# Reading side-chain substitutions in a minibinder for a Pseudomonas PLAT domain protein

The surface this binder covers is a patch of beta strands and neighbouring loops on a PLAT domain-containing protein from Pseudomonas. The binder is a helical miniprotein of 74 residues.

Target sequence: MTMSRQHSPSATGTITVYEKVGNEGGGDSKALIVEGAGSDKRQVLEMGDFSARKIHMINIPSATTIELQSKAMEGGTPKWWIKLKTTHAPSDLDQHDIDQYVNRNGKGSFIPTALGILVVDKSENPATRDSLGKIIVQTSAGRRPTTE

Starting binder sequence: SKKREIYLSLEEEMGPFTPEQYEVILAFYKYLLVNGPGLTDEEFEMNLRFLMGLAKLMTEDEQEEFADFLEEQI

This is the structural model for those sequences.
Amino acid sequence: MTMSRQHSPSATGTITVYEKVGNEGGGDSKALIVEGAGSDKRQVLEMGDFSARKIHMINIPSATTIELQSKAMEGGTPKWWIKLKTTHAPSDLDQHDIDQYVNRNGKGSFIPTALGILVVDKSENPATRDSLGKIIVQTSAGRRPTTE
Amino acid sequence: SKKREIYLSLEEEMGPFTPEQYEVILAFYKYLLVNGPGLTDEEFEMNLRFLMGLAKLMTEDEQEEFADFLEEQI
Repeated sequence: MTMSRQHSPSATGTITVYEKVGNEGGGDSKALIVEGAGSDKRQVLEMGDFSARKIHMINIPSATTIELQSKAMEGGTPKWWIKLKTTHAPSDLDQHDIDQYVNRNGKGSFIPTALGILVVDKSENPATRDSLGKIIVQTSAGRRPTTE
Repeated sequence: SKKREIYLSLEEEMGPFTPEQYEVILAFYKYLLVNGPGLTDEEFEMNLRFLMGLAKLMTEDEQEEFADFLEEQI
């Protein structure tokens, strides 16, 4: 029989980064548990000394903004960055090298190997390998009626 | 124009759409004209086709929310 779905509105999504051997769960990983739709929450995952090679996003709520920023700064701003927006409940990004996702996909494009992820904007500088410094996630506030 | 021809060809191939689907599709079309100037005609077609397919999988709330977002980016 068909299994019942587990993706209820209360399910949370994850963003996971892996060191260079991250396929099938090889090397070390670091994860952010994304709050549910409507939470209007800003969450940050700092890499610190972690050398993130690959990224994987699972069950991300719709209307979520996700920004990746380099560790290196240039003139007070990240040397490279990319801003993403999700469109589906859920949206997903296949596991693949971070620099390739950033460098292959331009502003205004959906990521072909994702479900519902649009590149809203990005830096002119390309991403370099293993240089991710932080991930910033902003979930949607949802639609709330005004009491006043 | 070539982008308008692409839109019309895709609409004929993948349509018809519901009014709510048209809302998000047309918002994305306008968004691409403004925010996707670096896309080749092939990339423009690929992205518009991709969104047309995605619009069929969106709920009406998702369609409206994404359309509103896109309008803010124009």

Every structure here is predicted, and every verdict on binding is computed from those structures rather than measured. Each variant is compared with the reference, meaning the best design so far. The first reference is the starting design, which cannot be placed on the target with confidence.

## Phe69 to Gly

Binder Phe69 lies in helix 4, with no reliable contacts to describe in the starting design. Is Phe69 to Gly a favourable change for predicted binding?

Result: No, it is unfavourable, and the reference stays. The variant's placement is also uncertain, so contacts cannot explain the drop, although glycine generally destabilises helices.

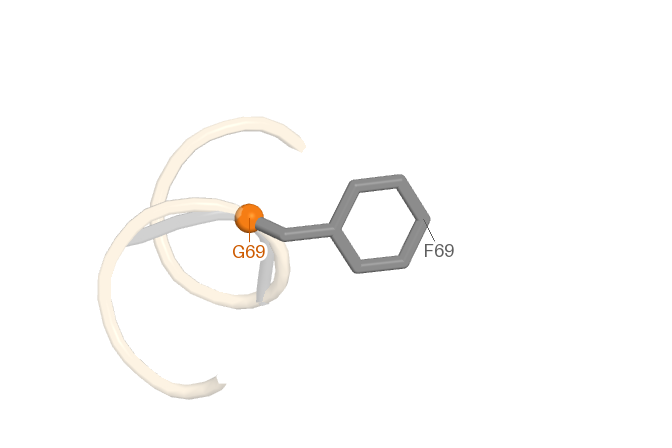
Phe69 to Gly, with the old binder laid onto the new pose: the old side chain is gray, the new one orange, and target residues, blue in these close-ups, are too distant to appear. Only one of the repeated predictions is pictured each time, with dashes for its possible hydrogen bonds; the text follows the consensus of the predictions, so the two can differ.

## Phe66 to Ser

Binder Phe66, a turn earlier in helix 4, likewise has no dependable contacts. Is the Phe66 to Ser variant predicted to bind worse than the reference?

Result: Yes, it is worse, and it is set aside. Neither design docks convincingly, so the loss of hydrophobic surface is only a possible cause.

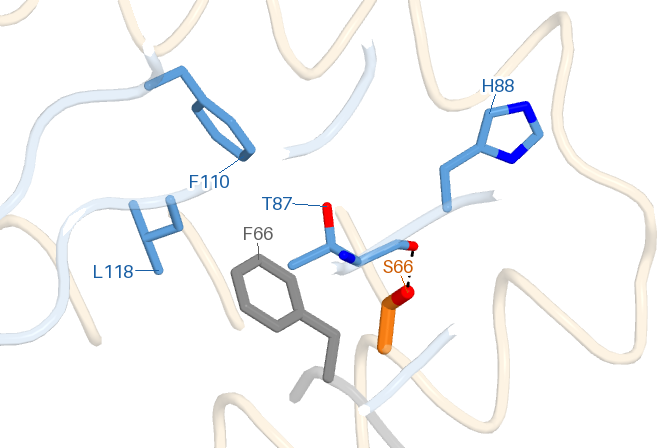
Phe66 to Ser, with target Thr87, His88, Phe110 and Leu118.

## Leu54 to Tyr

Binder Leu54 sits in helix 3, its partners on the target unknown. Does Leu54 to Tyr push the predicted affinity up or down?

Result: Up, by a large margin, and this variant becomes the reference. The binder now has a well-defined pose, in which Tyr54 nestles against target His88, Phe110, Leu115 and Gly116 and hydrogen-bonds to the backbone of Ala114 and Gly116. The ring probably fills the site while the hydroxyl fixes its position, a combination leucine cannot offer.

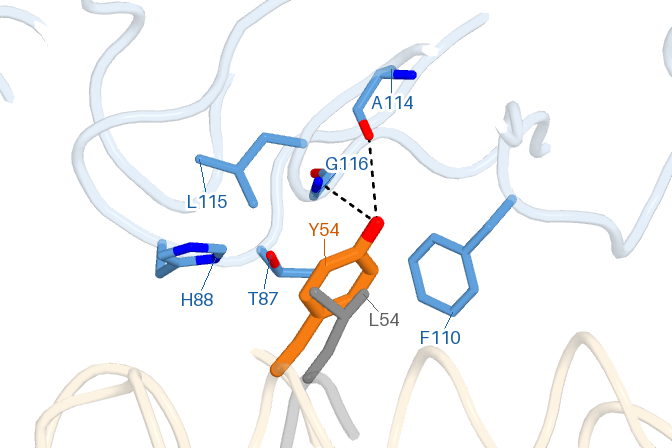
Leu54 to Tyr, with target His88, Phe110, Ala114, Leu115 and Gly116.

## Phe50 to Met

Binder Phe50, in helix 3, rests against target Phe110 and Pro112. How does modelled binding shift, if at all, with Phe50 to Met?

Result: It doesn't shift appreciably, and Phe50 is kept. Met50 still meets target Phe110 but gives up Pro112. A flexible hydrophobic side chain seems to be enough here.

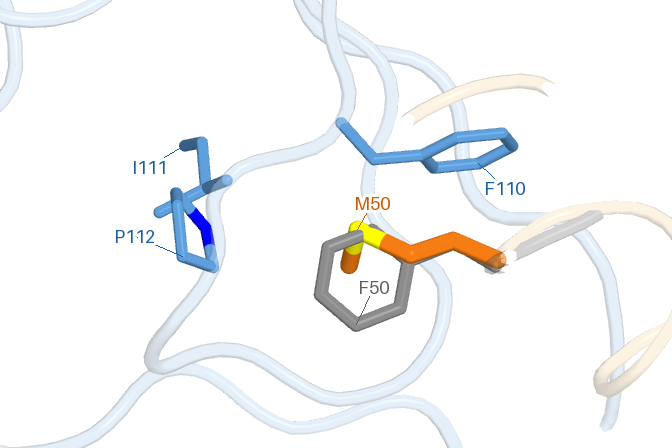
Phe50 to Met, with target Phe110, Ile111 and Pro112.

## Phe69 to Glu

In the current reference, binder Phe69 lies against the target's strand residues Lys85 and Val120. Would you expect Phe69 to Glu to favour binding?

Result: No, it is predicted to be strongly unfavourable, and Phe69 stays. The binder no longer has a reliable placement. Glutamate could in principle pair with the lysine, but this spot apparently needs nonpolar cover for the valine and the lysine's hydrocarbon stem.

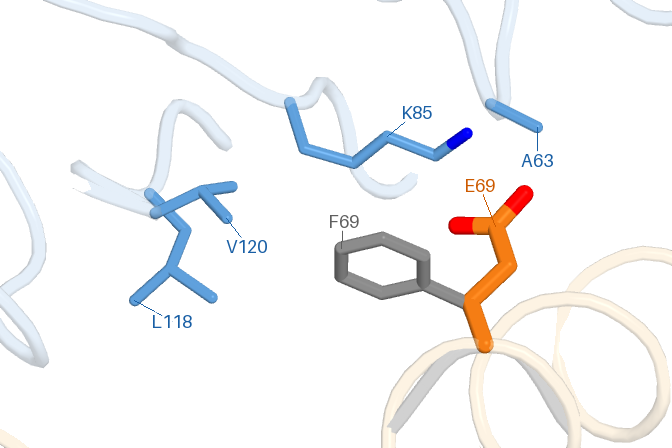
Phe69 to Glu, with the variant laid onto the earlier design's pose beside target Ala63, Lys85, Leu118 and Val120.

## Tyr54 to Trp

Binder Tyr54 contacts target His88, Phe110, Leu115 and Gly116 and hydrogen-bonds to the backbone of Ala114 and Gly116. Is the Tyr54 to Trp variant worse at binding in the predictions?

Result: Yes, far worse, so Tyr54 remains. Trp54 lies against the same residues, but the backbone hydrogen bonds vanish. Aromatic bulk alone seems insufficient, probably because the indole cannot put a polar group where tyrosine holds its hydroxyl.

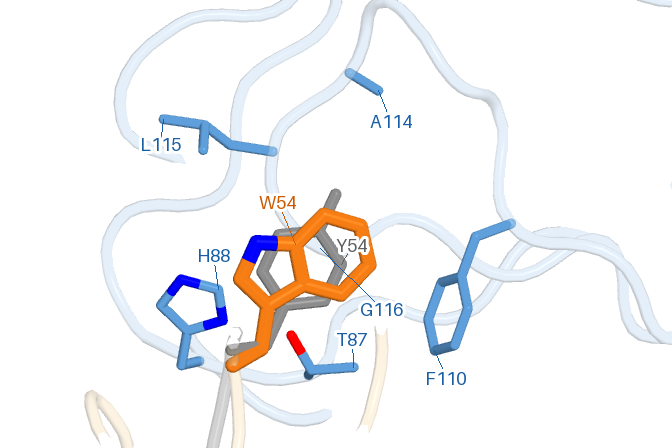
Tyr54 to Trp, with target His88, Phe110, Ala114, Leu115 and Gly116.

## Phe66 to Ser, with Tyr54 present

In this reference, binder Phe66 presses on target Lys85, Thr87 and Leu118, all in strands. Does Phe66 to Ser move the computed affinity up or down in this setting?

Result: Down, steeply, and the reference is unchanged. The variant cannot be positioned with confidence. Serine is likely too small and polar to replace a ring spread across the strands.

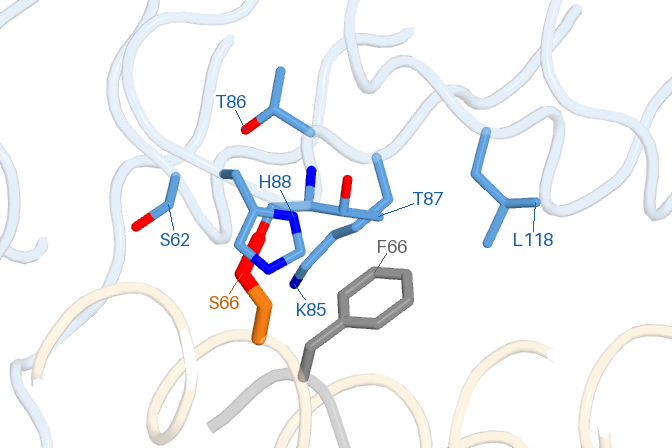
Phe66 to Ser, with target Lys85, Thr86, Thr87, His88 and Leu118.

## Leu39 to His

Binder Leu39 sits in a loop and only grazes target Gly108 and Ser109. Can you tell how predicted binding shifts with Leu39 to His?

Result: It shifts upward, and His39 joins Tyr54 in the new reference. His39 brushes the same residues and also target Lys107. Such light contacts do not really explain the gain, though a polar side chain may suit this edge of the interface better than leucine.

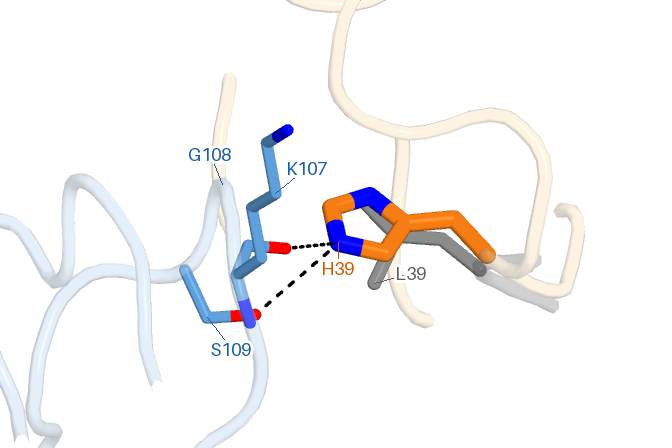
Leu39 to His, with target Lys107, Gly108 and Ser109.

## Tyr54 to Leu

With His39 in place, binder Tyr54 still sits among target His88, Phe110, Leu115 and Gly116 and makes its backbone hydrogen bonds. Is Tyr54 to Leu favourable for modelled binding?

Result: No, it is very unfavourable, and Tyr54 is retained. Leu54 loses the hydrogen bonds and the contact with target Leu115. Binder Asn47 also loses its hydrogen bond to target Ser109, and binder Phe50 parts from target Pro112, which suggests that tyrosine helps seat helix 3 as a whole.

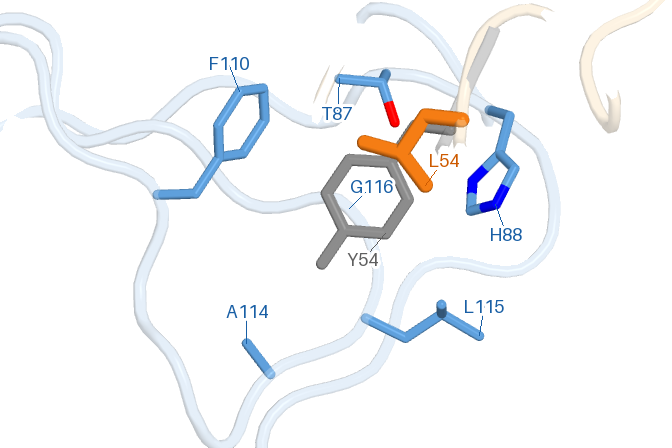
Tyr54 to Leu, with target His88, Phe110, Ala114, Leu115 and Gly116.

## Glu64 to Gln

Binder Glu64, in helix 4, lies alongside target Arg143 and forms a salt bridge with it. Is the Glu64 to Gln variant expected to bind worse than the reference?

Result: No, it is about equivalent, and Glu64 stays. Gln64 keeps the contact without the salt bridge. That charge pair seems to add little, as is common when water can compete for both partners.

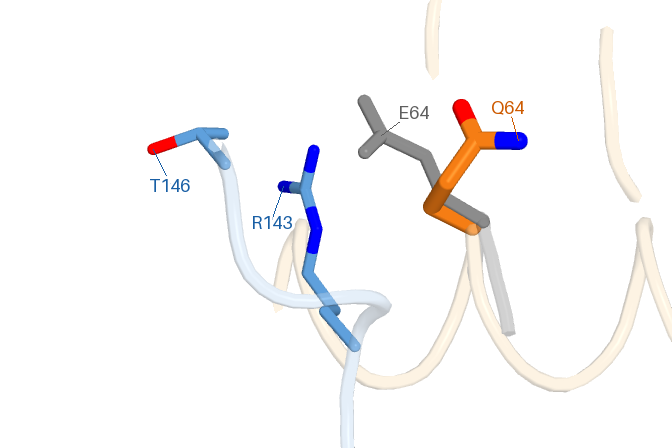
Glu64 to Gln, with target Arg143 and Thr146.

## Asn35 to Asp

Binder Asn35, in helix 2, leans on target Lys107. Does Asn35 to Asp push the predicted affinity up or down?

Result: Neither direction, it seems, so Asn35 is kept. Asp35 makes only glancing contact with the lysine, and no salt bridge appears. Placing opposite charges near each other does not guarantee a useful pairing.

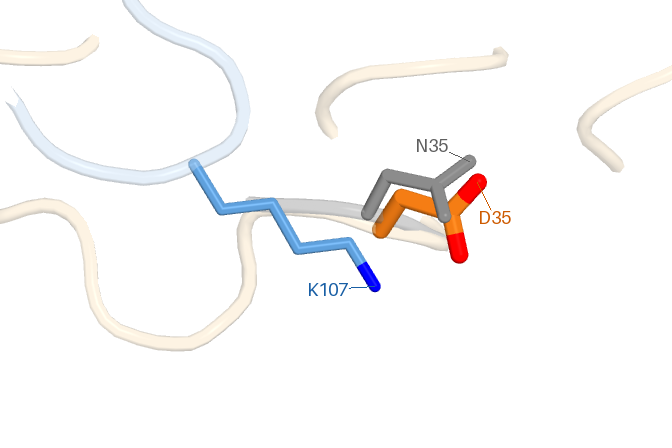
Asn35 to Asp, with target Lys107.

## Met58 to Tyr

Binder Met58, in the loop between helices 3 and 4, touches target Thr87 and His88. Which way does computed binding shift, if at all, with Met58 to Tyr?

Result: It shifts sharply downward, and Met58 remains. Tyr58 keeps both contacts and adds a hydrogen bond to Thr87. However, hydrogen bonds disappear between binder Asn47 and target Ser109, binder Tyr54 and the target Ala114 backbone, and binder Glu65 and target Ser140. The rigid ring probably nudges the binder out of register.

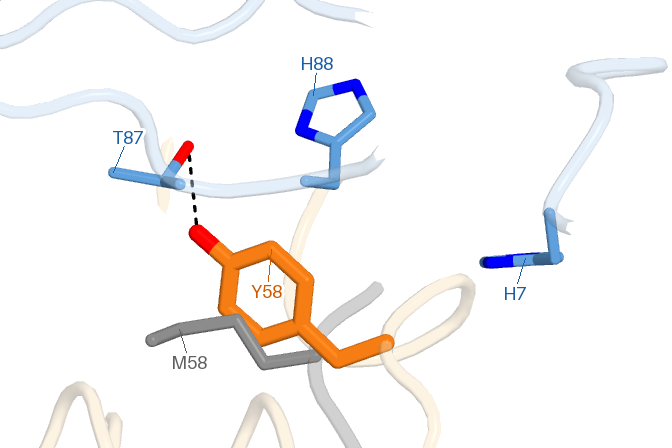
Met58 to Tyr, with target His7, Thr87 and His88.

## Leu51 to Trp

Binder Leu51, in helix 3, sits against target Phe110. Could Leu51 to Trp be a favourable change for binding?

Result: No, the prediction is highly unfavourable, and the variant is dropped. No trustworthy pose remains to inspect. Tryptophan may be too large for the space beside Phe110, or it may disturb the packing of the binder's own helices.

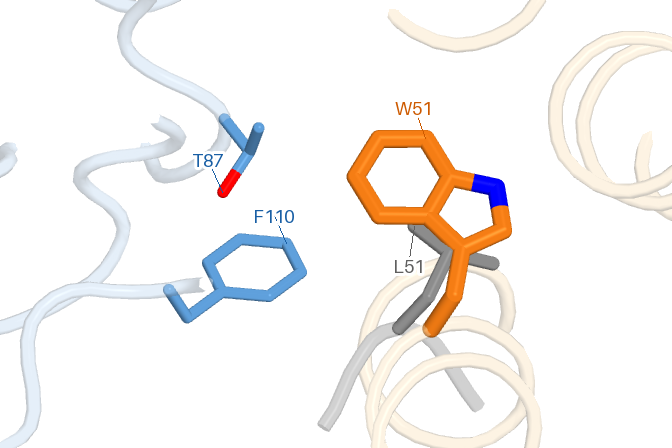
Leu51 to Trp, with target Thr87 and Phe110.

## Glu62 to Lys

Binder Glu62, in helix 4, contacts target Ser62 and His88 and hydrogen-bonds to the backbone of target Ala89. Is the Glu62 to Lys variant predicted to bind worse than the reference?

Result: Yes, much worse, so Glu62 stays. Lys62 retains only target Ser62, and binder Phe66 loses touch with target Leu118. The carboxylate likely accepts a hydrogen bond from the backbone amide, which lysine's positively charged tip cannot do.

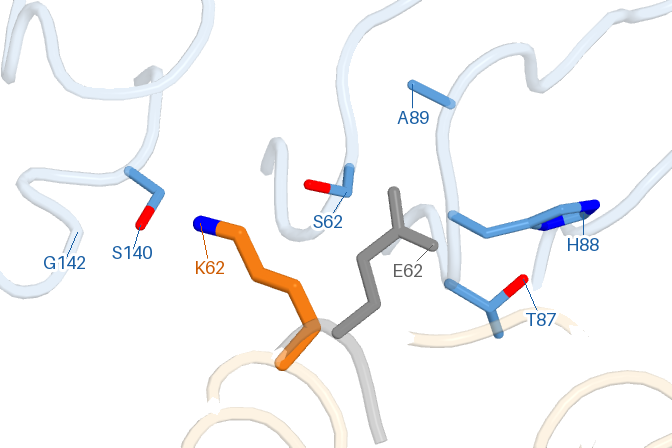
Binder Glu62 to Lys, with target Ser62, Thr87, His88, Ala89, Ser140 and Gly142.

## Phe28 to Ile

Binder Phe28 reaches from helix 2 to target Phe110 and Leu118. In your view, does Phe28 to Ile raise or lower the modelled affinity?

Result: It lowers it greatly, and Phe28 is retained. The binder's placement becomes uncertain. Isoleucine is also hydrophobic, but its shorter, branched shape probably cannot span both target residues as the flat ring does.

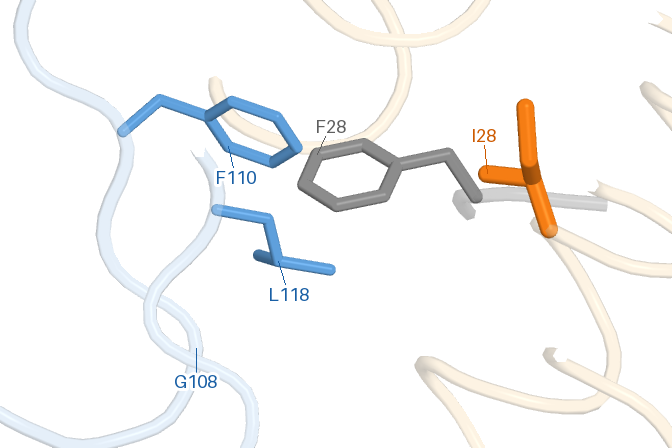
Phe28 to Ile, with target Gly108, Phe110 and Leu118.

## Lys56 to Arg

Binder Lys56, in helix 3, makes no consistent contact with the target. How does predicted binding shift, if at all, with Lys56 to Arg?

Result: It stays about level, and Lys56 is kept. Arg56 finds no lasting partner on the target either, so exchanging one positive side chain for another presumably leaves the interface undisturbed.

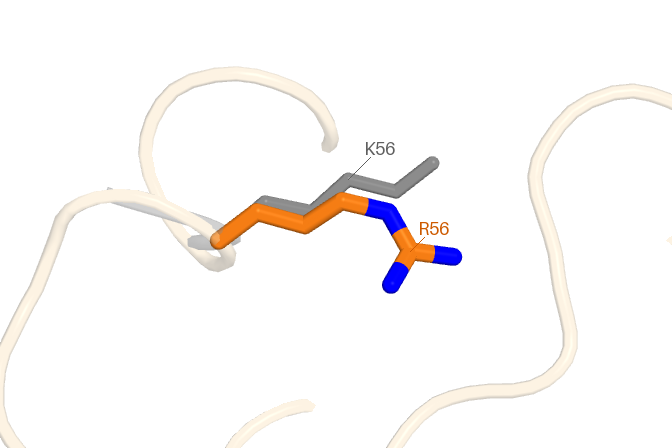
Lys56 to Arg, with no target residue near enough to be drawn.

## The best design and what the target favours

The best design in the series carries Leu54 to Tyr and Leu39 to His. It has a confidently modelled interface and is predicted to bind far better than the starting design.

Final binder sequence: SKKREIYLSLEEEMGPFTPEQYEVILAFYKYLLVNGPGHTDEEFEMNLRFLMGYAKLMTEDEQEEFADFLEEQI

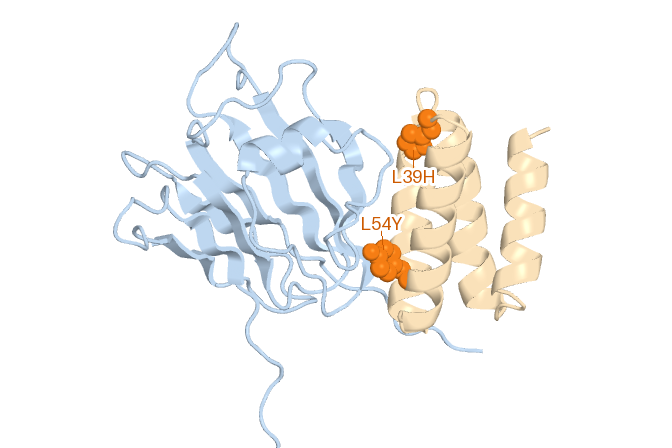
The whole final complex, with the target pale blue, the binder pale orange, and the substituted side chains His39 and Tyr54 as orange spheres.

The predictions favour tyrosine at binder position 54, with its ring against target His88 and Phe110 and hydrogen bonds to the backbone of Ala114 and Gly116. Neither leucine nor tryptophan replaces it.

Around that anchor they favour hydrophobic side chains of a fitting shape. Binder Phe28 and Leu51 meet target Phe110, binder Phe66 and Phe69 cover the strands around target Lys85, Leu118 and Val120, and the binder's flexible Met58 lies beside target Thr87 and His88. Among polar residues, they favour glutamate at binder position 62, where it reaches the target Ala89 backbone, and histidine over leucine at position 39.

There is more freedom at binder positions 35, 50, 56 and 64, each of which tolerates the conservative substitution tried. The changes to avoid, as modelled, are smaller or polar replacements for the rings at 28, 66 and 69, bulky aromatics at 51 and 58, and a positive charge at 62.